User: The target is phosphoribosylanthranilate isomerase from Bacteroidota.

Target sequence: MLKTKIIAADLRNLTDARYFAAWLVDYMSFNLSEESANLSKIKEIMDWVEGPIFSAQYTGLEDLQSIEAQLEALSINHLILGPFANENIINSEWQVTKTILLDDDIVELASDRTYIAQSTVTFSEFSQDKLNTLKKLCNSHSIYLDCGFSSADIHSILDIGITGLVLRGSEEEKVGVKSYEDLDEILEALED

Starting minibinder: SVEELLRHAPMVILEVEGAEPGERTIADLRRKGYRVPVAIKHFVEDGRPRAIYTLFVRLPRGAR

Here is the predicted structure of the unmutated complex.
Amino acid sequence: MLKTKIIAADLRNLTDARYFAAWLVDYMSFNLSEESANLSKIKEIMDWVEGPIFSAQYTGLEDLQSIEAQLEALSINHLILGPFANENIINSEWQVTKTILLDDDIVELASDRTYIAQSTVTFSEFSQDKLNTLKKLCNSHSIYLDCGFSSADIHSILDIGITGLVLRGSEEEKVGVKSYEDLDEILEALED
Amino acid sequence: SVEELLRHAPMVILEVEGAEPGERTIADLRRKGYRVPVAIKHFVEDGRPRAIYTLFVRLPRGAR
């Protein structure tokens, strides 16, 4: 069991999906904001993976009917939306997790919605103001943190009171076998 | 052997068919000190329960 919840985001292959399933992550997401999304490959991954809740990731600027058709085709009920998503999609009947940008001013948030707090700054380089903002958000909302960090940051991150973390699989490197080493260290630090 | 493969790679991925051999393989590897996260797929084929175990085998921290 992990000490925090995990969203395994933007999965593109079965090996990464099986890897995260072996760690019992809570959510796995597929990026459907790109026109080249391969729905048959996504269905194949979903067929071979047990445990997590599957999510569809959109910018939130797409046509609502197109989103409805894809979600029906995949039997997915959870959306992850970008920071600029349209209100009619945010307020849909699906379960919605919305991204907010920690690097920008935070607007008023709905009390009953889950958010991904995203930053382009590595956690160890967060300013005190950014840390205070994150702590305040976590006191009143369910927040997944999405930024760069290492296993050395885990204790400090958990002390903030986050709901979970966003992790991604490895890029296809020419030395692919090494691609899980950093993820292993993070997940081992989160292991009970 | 898993030990020989792990001298050349940071992780070895094993697939084991069947719940009984899958659980036995996990127990044997963990007894030897390996870390073994596992993803399990359950399904029914020809009316029979089936399972495929995917093991992500690596050495414990500090042994590499």
């Amino acid at each position: 069991m992990l000490k925090t919840k995990i969203i395994a985001a933007d999965l593109r292959n079965l090996t990464d999906a099986r890897y995260f399933a072996a760690w019992l992550v809570d959510y796995m997401s597929f990026n459907l904001s790109e026109e080249s999304a391969n729905l048959s490959k996504i269905k194949e991954i979903m067929d071979w993976v047990e445990g997590p809740i599957f999510s569809a990731q959109y910018t939130g600027l797409e046509d609502l009917q197109s989103i409805e058709a894809q979600l029906e085709a995949l039997s997915i009920n959870h959306l992850i939306l970008g920071p600029f998503a349209n209100e009619n999609i945010i307020n849909s009947e699906w379960q919605v997790t919305k991204t907010i940008l920690l690097d920008d001013d935070i607007v008023e948030l709905a009390s009953d919605r889950t958010y991904i707090a995203q930053s382009t700054v590595t956690f160890s380089e967060f300013s005190q103001d950014k840390l205070n903002t994150l702590k305040k958000l976590c006191n009143s909302h369910s927040i997944y943190l999405d930024c760069g960090f290492s296993s050395a940051d885990i204790h400090s991150i958990l002390d903030i009171g986050i709901t979970g973390l966003v992790l991604r699989g490895s890029e296809e490197e020419k030395v692919g076998v090494k691609s899980y080493e950093d993820l292993d260290e993070i997940l081992e630090a989160l292991e009970d | 052997s898993v030990e020989e493969l792990l001298r050349h790679a940071p992780m070895v991925i094993l697939e084991v068919e069947g719940a009984e051999p899958g659980e036995r393989t996990i127990a044997d590897l963990r007894r030897k000190g390996y870390r073994v996260p596992v993803a399990i797929k359950h399904f029914v084929e020809d009316g029979r329960p089936r399972a495929i175990y995917t093991l992500f085998v690596r050495l414990p921290r500090g042994a590499r």

All structures and binding outcomes here come from computation, not experiment.

What does H42N do to the binder?

Expert: Predicted binding is weaker, so the starting design remains the parent. His42, on the binder's second strand, rests against target Glu50 and hydrogen bonds to it through both backbone and side chain. The shorter asparagine may not reproduce that fit, though the variant cannot be placed reliably.

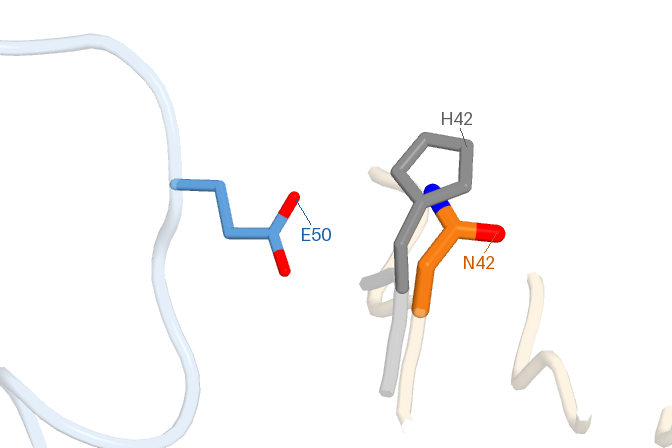
H42N beside target Glu50, with the old side chain gray, the new one orange and target residues blue. Dashes in these pictures mark polar contacts in a single prediction; the text goes by what most predictions agree on, which may be fewer bonds.

User: What about P37K, on the same strand?

Expert: This substitution is expected to enhance affinity greatly, and the variant becomes the parent. Pro37 lies against target Ala22 and Trp23. Lys37 keeps the Trp23 contact and takes over from binder Arg35 in pairing with target Glu191. Lysine plausibly suits this spot because its hydrocarbon stem can meet the ring while its charged tip reaches the acid. Elsewhere, binder Lys41 gains a salt bridge to target Asp47 and binder Thr54 a hydrogen bond to target Arg18, although some packing against target Ala21 and Glu50 goes.

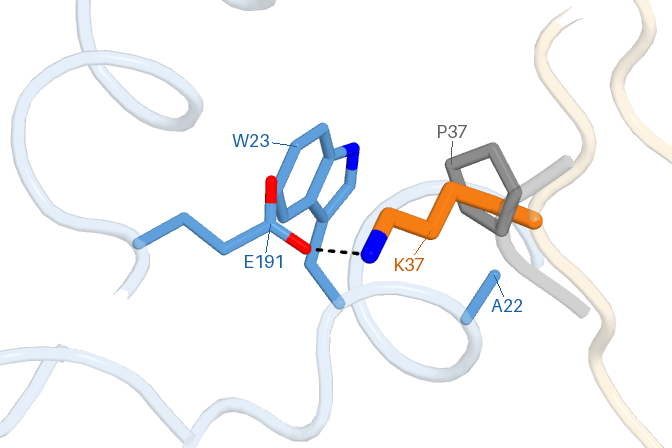
P37K with target Ala22, Trp23 and Glu191.

User: How does F56Q fare?

Expert: Predicted affinity is far lower. Phe56, on the third strand, nestles against Arg18, Tyr19 and Ala22 of a target helix. The glutamine variant has no dependable docked structure, perhaps because a flexible polar amide cannot replace a broad nonpolar ring.

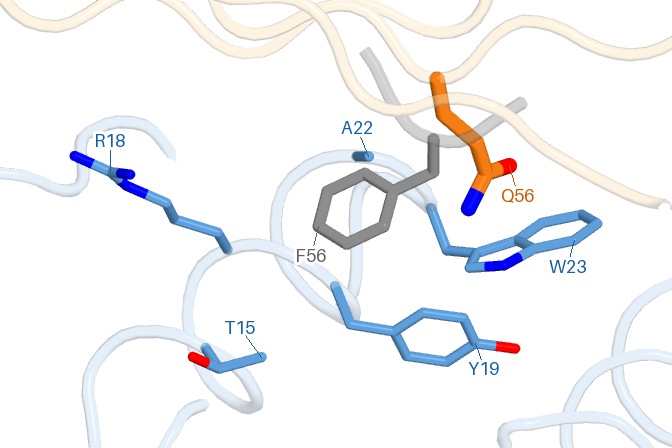
F56Q with target Arg18, Tyr19, Ala22 and their neighbours.

User: And K41D?

Expert: It is predicted to be severely damaging. The parent's Lys41 forms a salt bridge with target Asp47, hydrogen bonds to its backbone and leans on target Trp48. The new contacts are uncertain, but aspartate probably lacks the reach and brings negative charge to an already acidic patch.

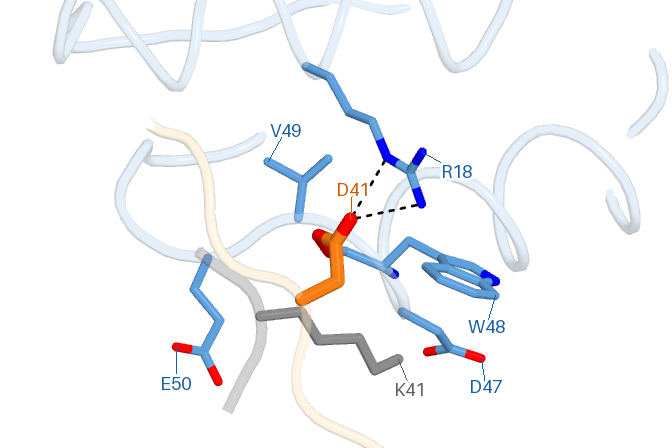
K41D amid target residues including Asp47, Trp48 and Glu50.

User: What happens with A39M/R58L?

Expert: The pair is expected to hurt considerably. Binder Ala39 sits against target Arg18 and Ala22, while binder Arg58 forms a salt bridge with target Asp184. Methionine may crowd the helix, and leucine cannot pair with an acid. No reliable complex emerges, and this variant cannot apportion the blame.

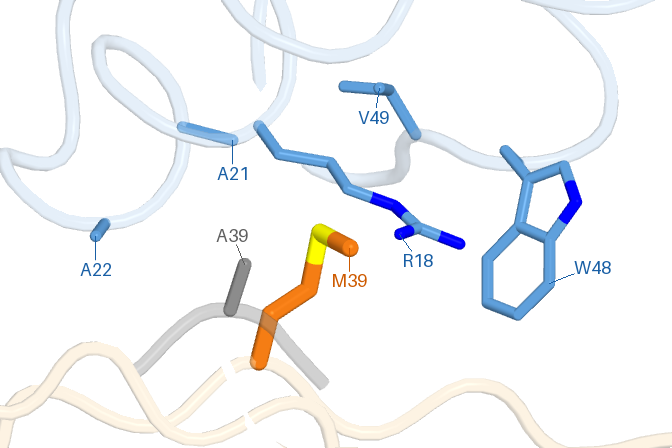
A39M with target Arg18, Ala22, Trp48 and nearby residues.

User: What is the outcome for F56Y?

Expert: Predicted binding is much weaker. Tyrosine keeps the ring that meets target Arg18, Tyr19 and Ala22, yet the binder's placement becomes uncertain. Together with the glutamine result, this suggests a snug site that accommodates polar groups poorly.

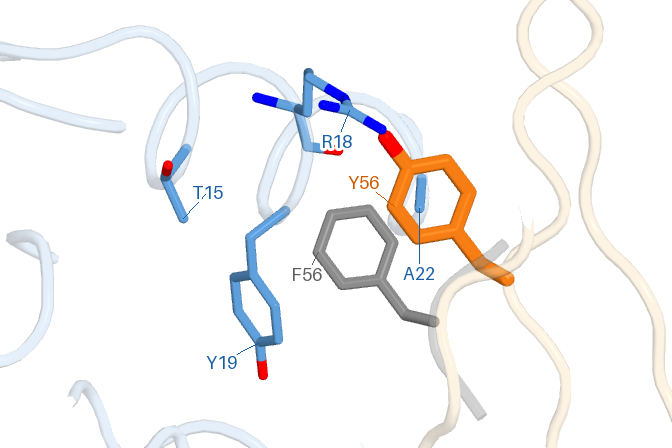
F56Y with target Thr15, Arg18, Tyr19 and Ala22.

User: And F56D?

Expert: This is predicted to be highly damaging, with no trustworthy binding arrangement. Aspartate could in principle pair with target Arg18, but that apparently cannot make up for removing the ring from the helix.

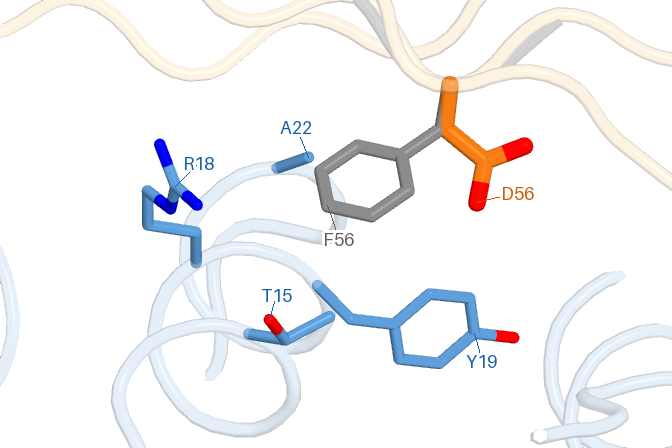
F56D laid onto the parent's pose, near target Arg18, Tyr19 and Ala22.

User: How about K37M/H42Y?

Expert: Affinity is predicted to be much lower. Methionine lacks the charge that pairs Lys37 with target Glu191, and the larger tyrosine may disturb the hydrogen bonds between His42 and target Glu50. Either or both could matter, as the variant's contacts are unresolved.

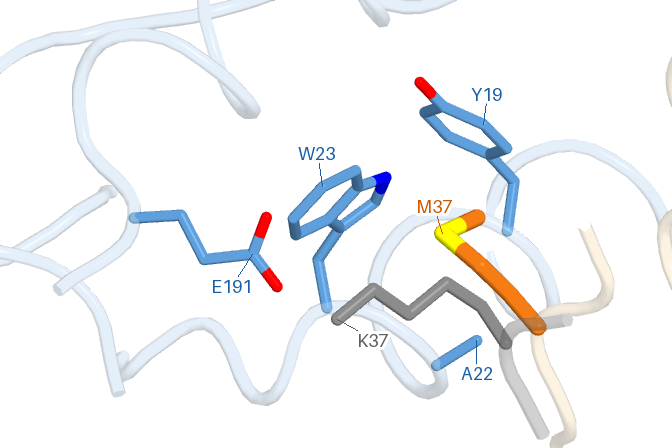
K37M with target Tyr19, Ala22, Trp23 and Glu191.

User: What does R35N/V38P do?

Expert: The pair is predicted to be advantageous, and both second-strand substitutions are carried forward. Arg35 forms a salt bridge with target Glu188, whereas Asn35 makes no lasting contact, and binder Arg64 now pairs with that glutamate. Position 38 only grazes target Ala22 as either valine or proline, and binder Lys41 loses its hydrogen bond to the backbone of target Asp47. These contacts do not readily explain the gain, and neither substitution can be credited alone.

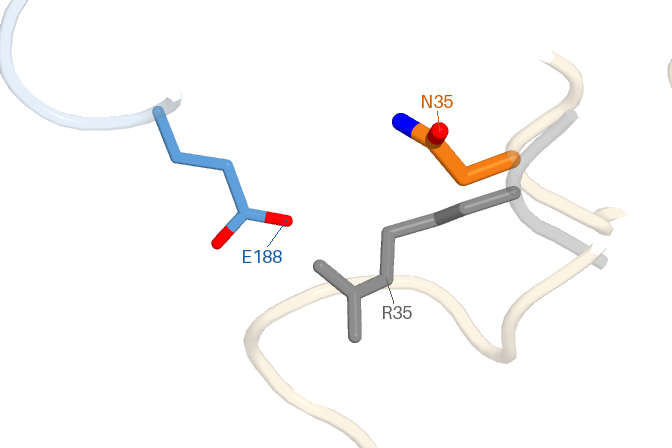
R35N beside target Glu188.

User: And I52A, on the third strand?

Expert: It is expected to help, making this variant the new parent. Isoleucine and alanine both make only marginal contact with target Trp48, so the reason is unclear. A smaller side chain might let its neighbours settle more comfortably.

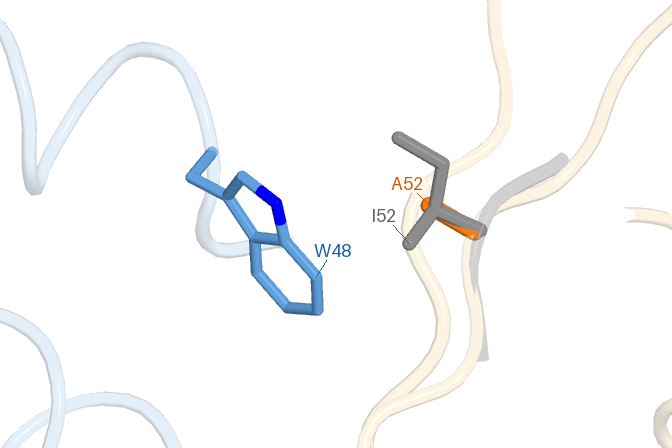
I52A beside target Trp48.

User: How does P38V/T54E compare?

Expert: Predicted binding is far weaker than the parent's. Restored Val38 still just brushes target Ala22. Glu54 keeps threonine's packing against target Arg18 and adds a salt bridge, but binder Glu15 loses its own bridge to that arginine, so the acids may compete. Binder Ala39 gains a backbone hydrogen bond to Arg18 but leaves target Trp48, while binder Lys41 trades its salt bridge with target Asp47 for packing against Asp47 and Glu50. The effects of the two substitutions cannot be separated.

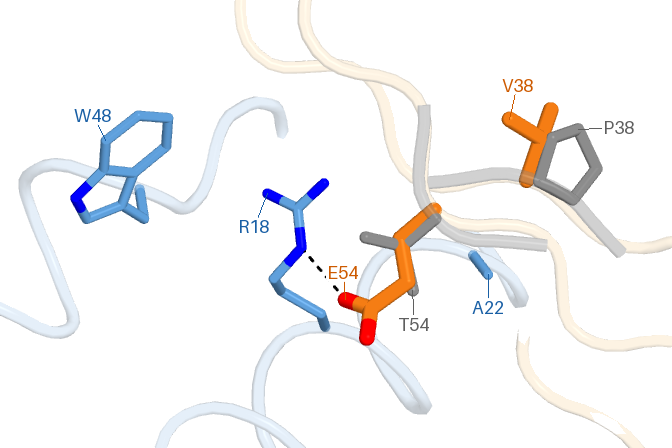
P38V/T54E with target Arg18, Ala22 and Trp48.

User: What about A39V/F56V?

Expert: This combination is expected to reduce affinity sharply, and it yields no credible bound model. In the parent, Ala39 fits against target Arg18, Ala22 and Trp48, and Phe56 covers the same stretch of helix around Arg18 and Ala22. Valine may be too bulky at one position and too small at the other, though neither is tested alone.

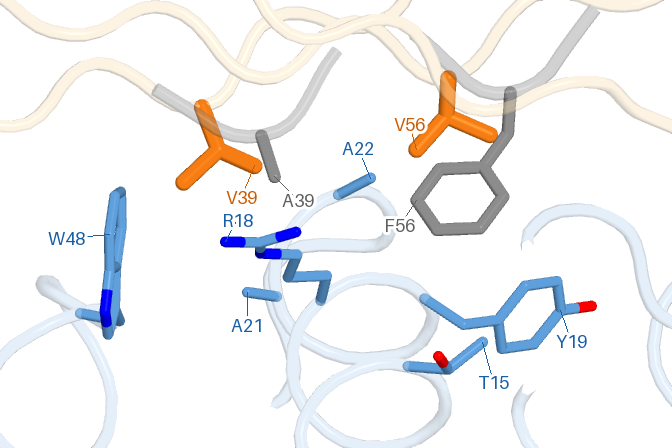
A39V/F56V with target residues including Arg18, Tyr19, Ala22 and Trp48.

User: And I40Y?

Expert: Predicted affinity is substantially lower. Either side chain at this second-strand position only skims target Trp48 and Glu50. Binder Arg61 gains a salt bridge to target Glu191, but binder Ala39 loses its Trp48 contact and Lys41 its bridge to target Asp47. The ring may therefore act indirectly, by shifting its strand neighbours.

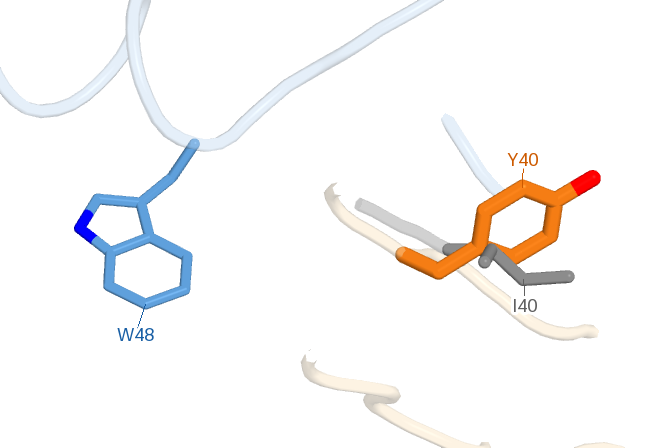
I40Y beside target Trp48.

User: What does F56D do on the current parent?

Expert: Again it is expected to hurt badly, leaving the binding mode undefined. The substitutions adopted since the earlier attempt do not seem to lessen the need for phenylalanine against target Arg18, Tyr19 and Ala22.

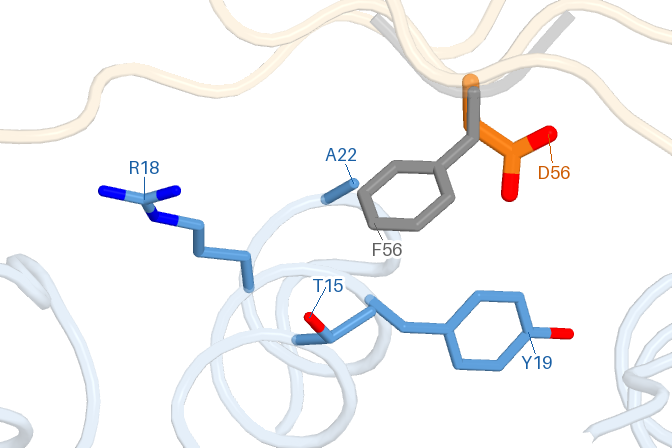
F56D superimposed on the parent's pose, with target Thr15, Arg18, Tyr19 and Ala22.

User: And R58A?

Expert: Predicted binding is much weaker. Arg58, on the third strand, lies against target Asp184 and forms salt bridges with it and Glu188. Alanine offers neither reach nor charge, which likely explains why the variant cannot be docked with confidence.

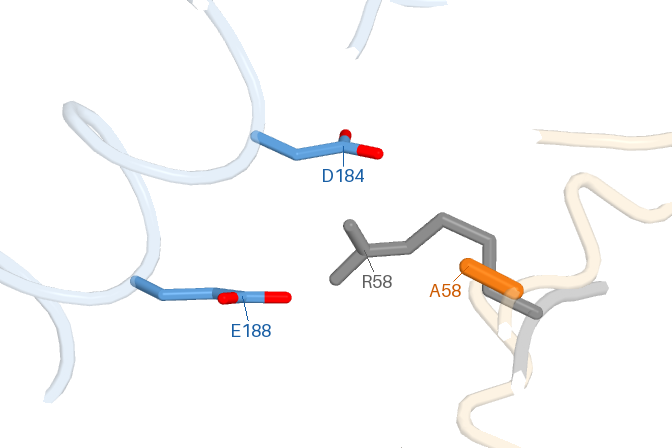
R58A with target Asp184 and Glu188.

User: Which design is best overall?

Expert: The R35N/P37K/V38P/I52A variant, which has a confidently modelled interface and far higher predicted affinity than the start.

Its sequence: SVEELLRHAPMVILEVEGAEPGERTIADLRRKGYNVKPAIKHFVEDGRPRAAYTLFVRLPRGAR

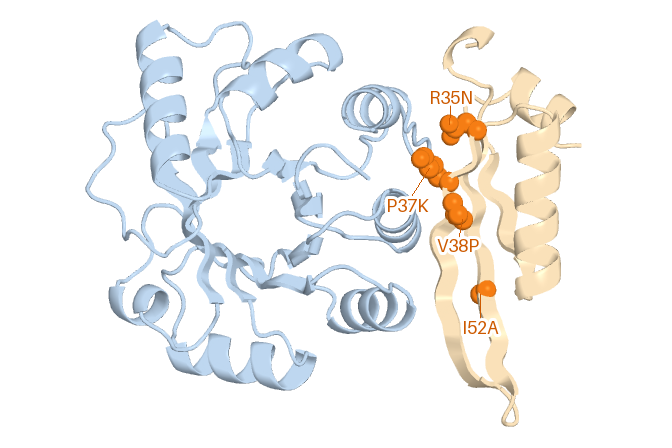
The whole complex, with the target pale blue, the binder pale orange and the R35N/P37K/V38P/I52A side chains as orange spheres.

User: What does this target want from a binder?

Expert: The predictions favor a closely fitted nonpolar centre, with binder Phe56 and a small Ala39 against the target helix bearing Arg18 and Ala22. Around it, they favor long, positive side chains facing target acids: Lys37 across Trp23 to Glu191, Lys41 across Trp48 to Asp47, and Arg58 at Asp184 and Glu188. Binder His42 supplies hydrogen bonds to target Glu50. The best model also pairs binder Glu15 with target Arg18, and binder Arg61 and Arg64 with target Glu188, though these positions are never varied.

At the binder's margins, the predictions prefer alanine to isoleucine at 52, and favor Asn35 with Pro38 as a pair. They argue against polar replacements for Phe56, even tyrosine, and against aspartate at 41, asparagine at 42, tyrosine at 40 or truncating Arg58. Larger residues at 39 and glutamate at 54 also look unfavorable, but that evidence comes only from paired substitutions.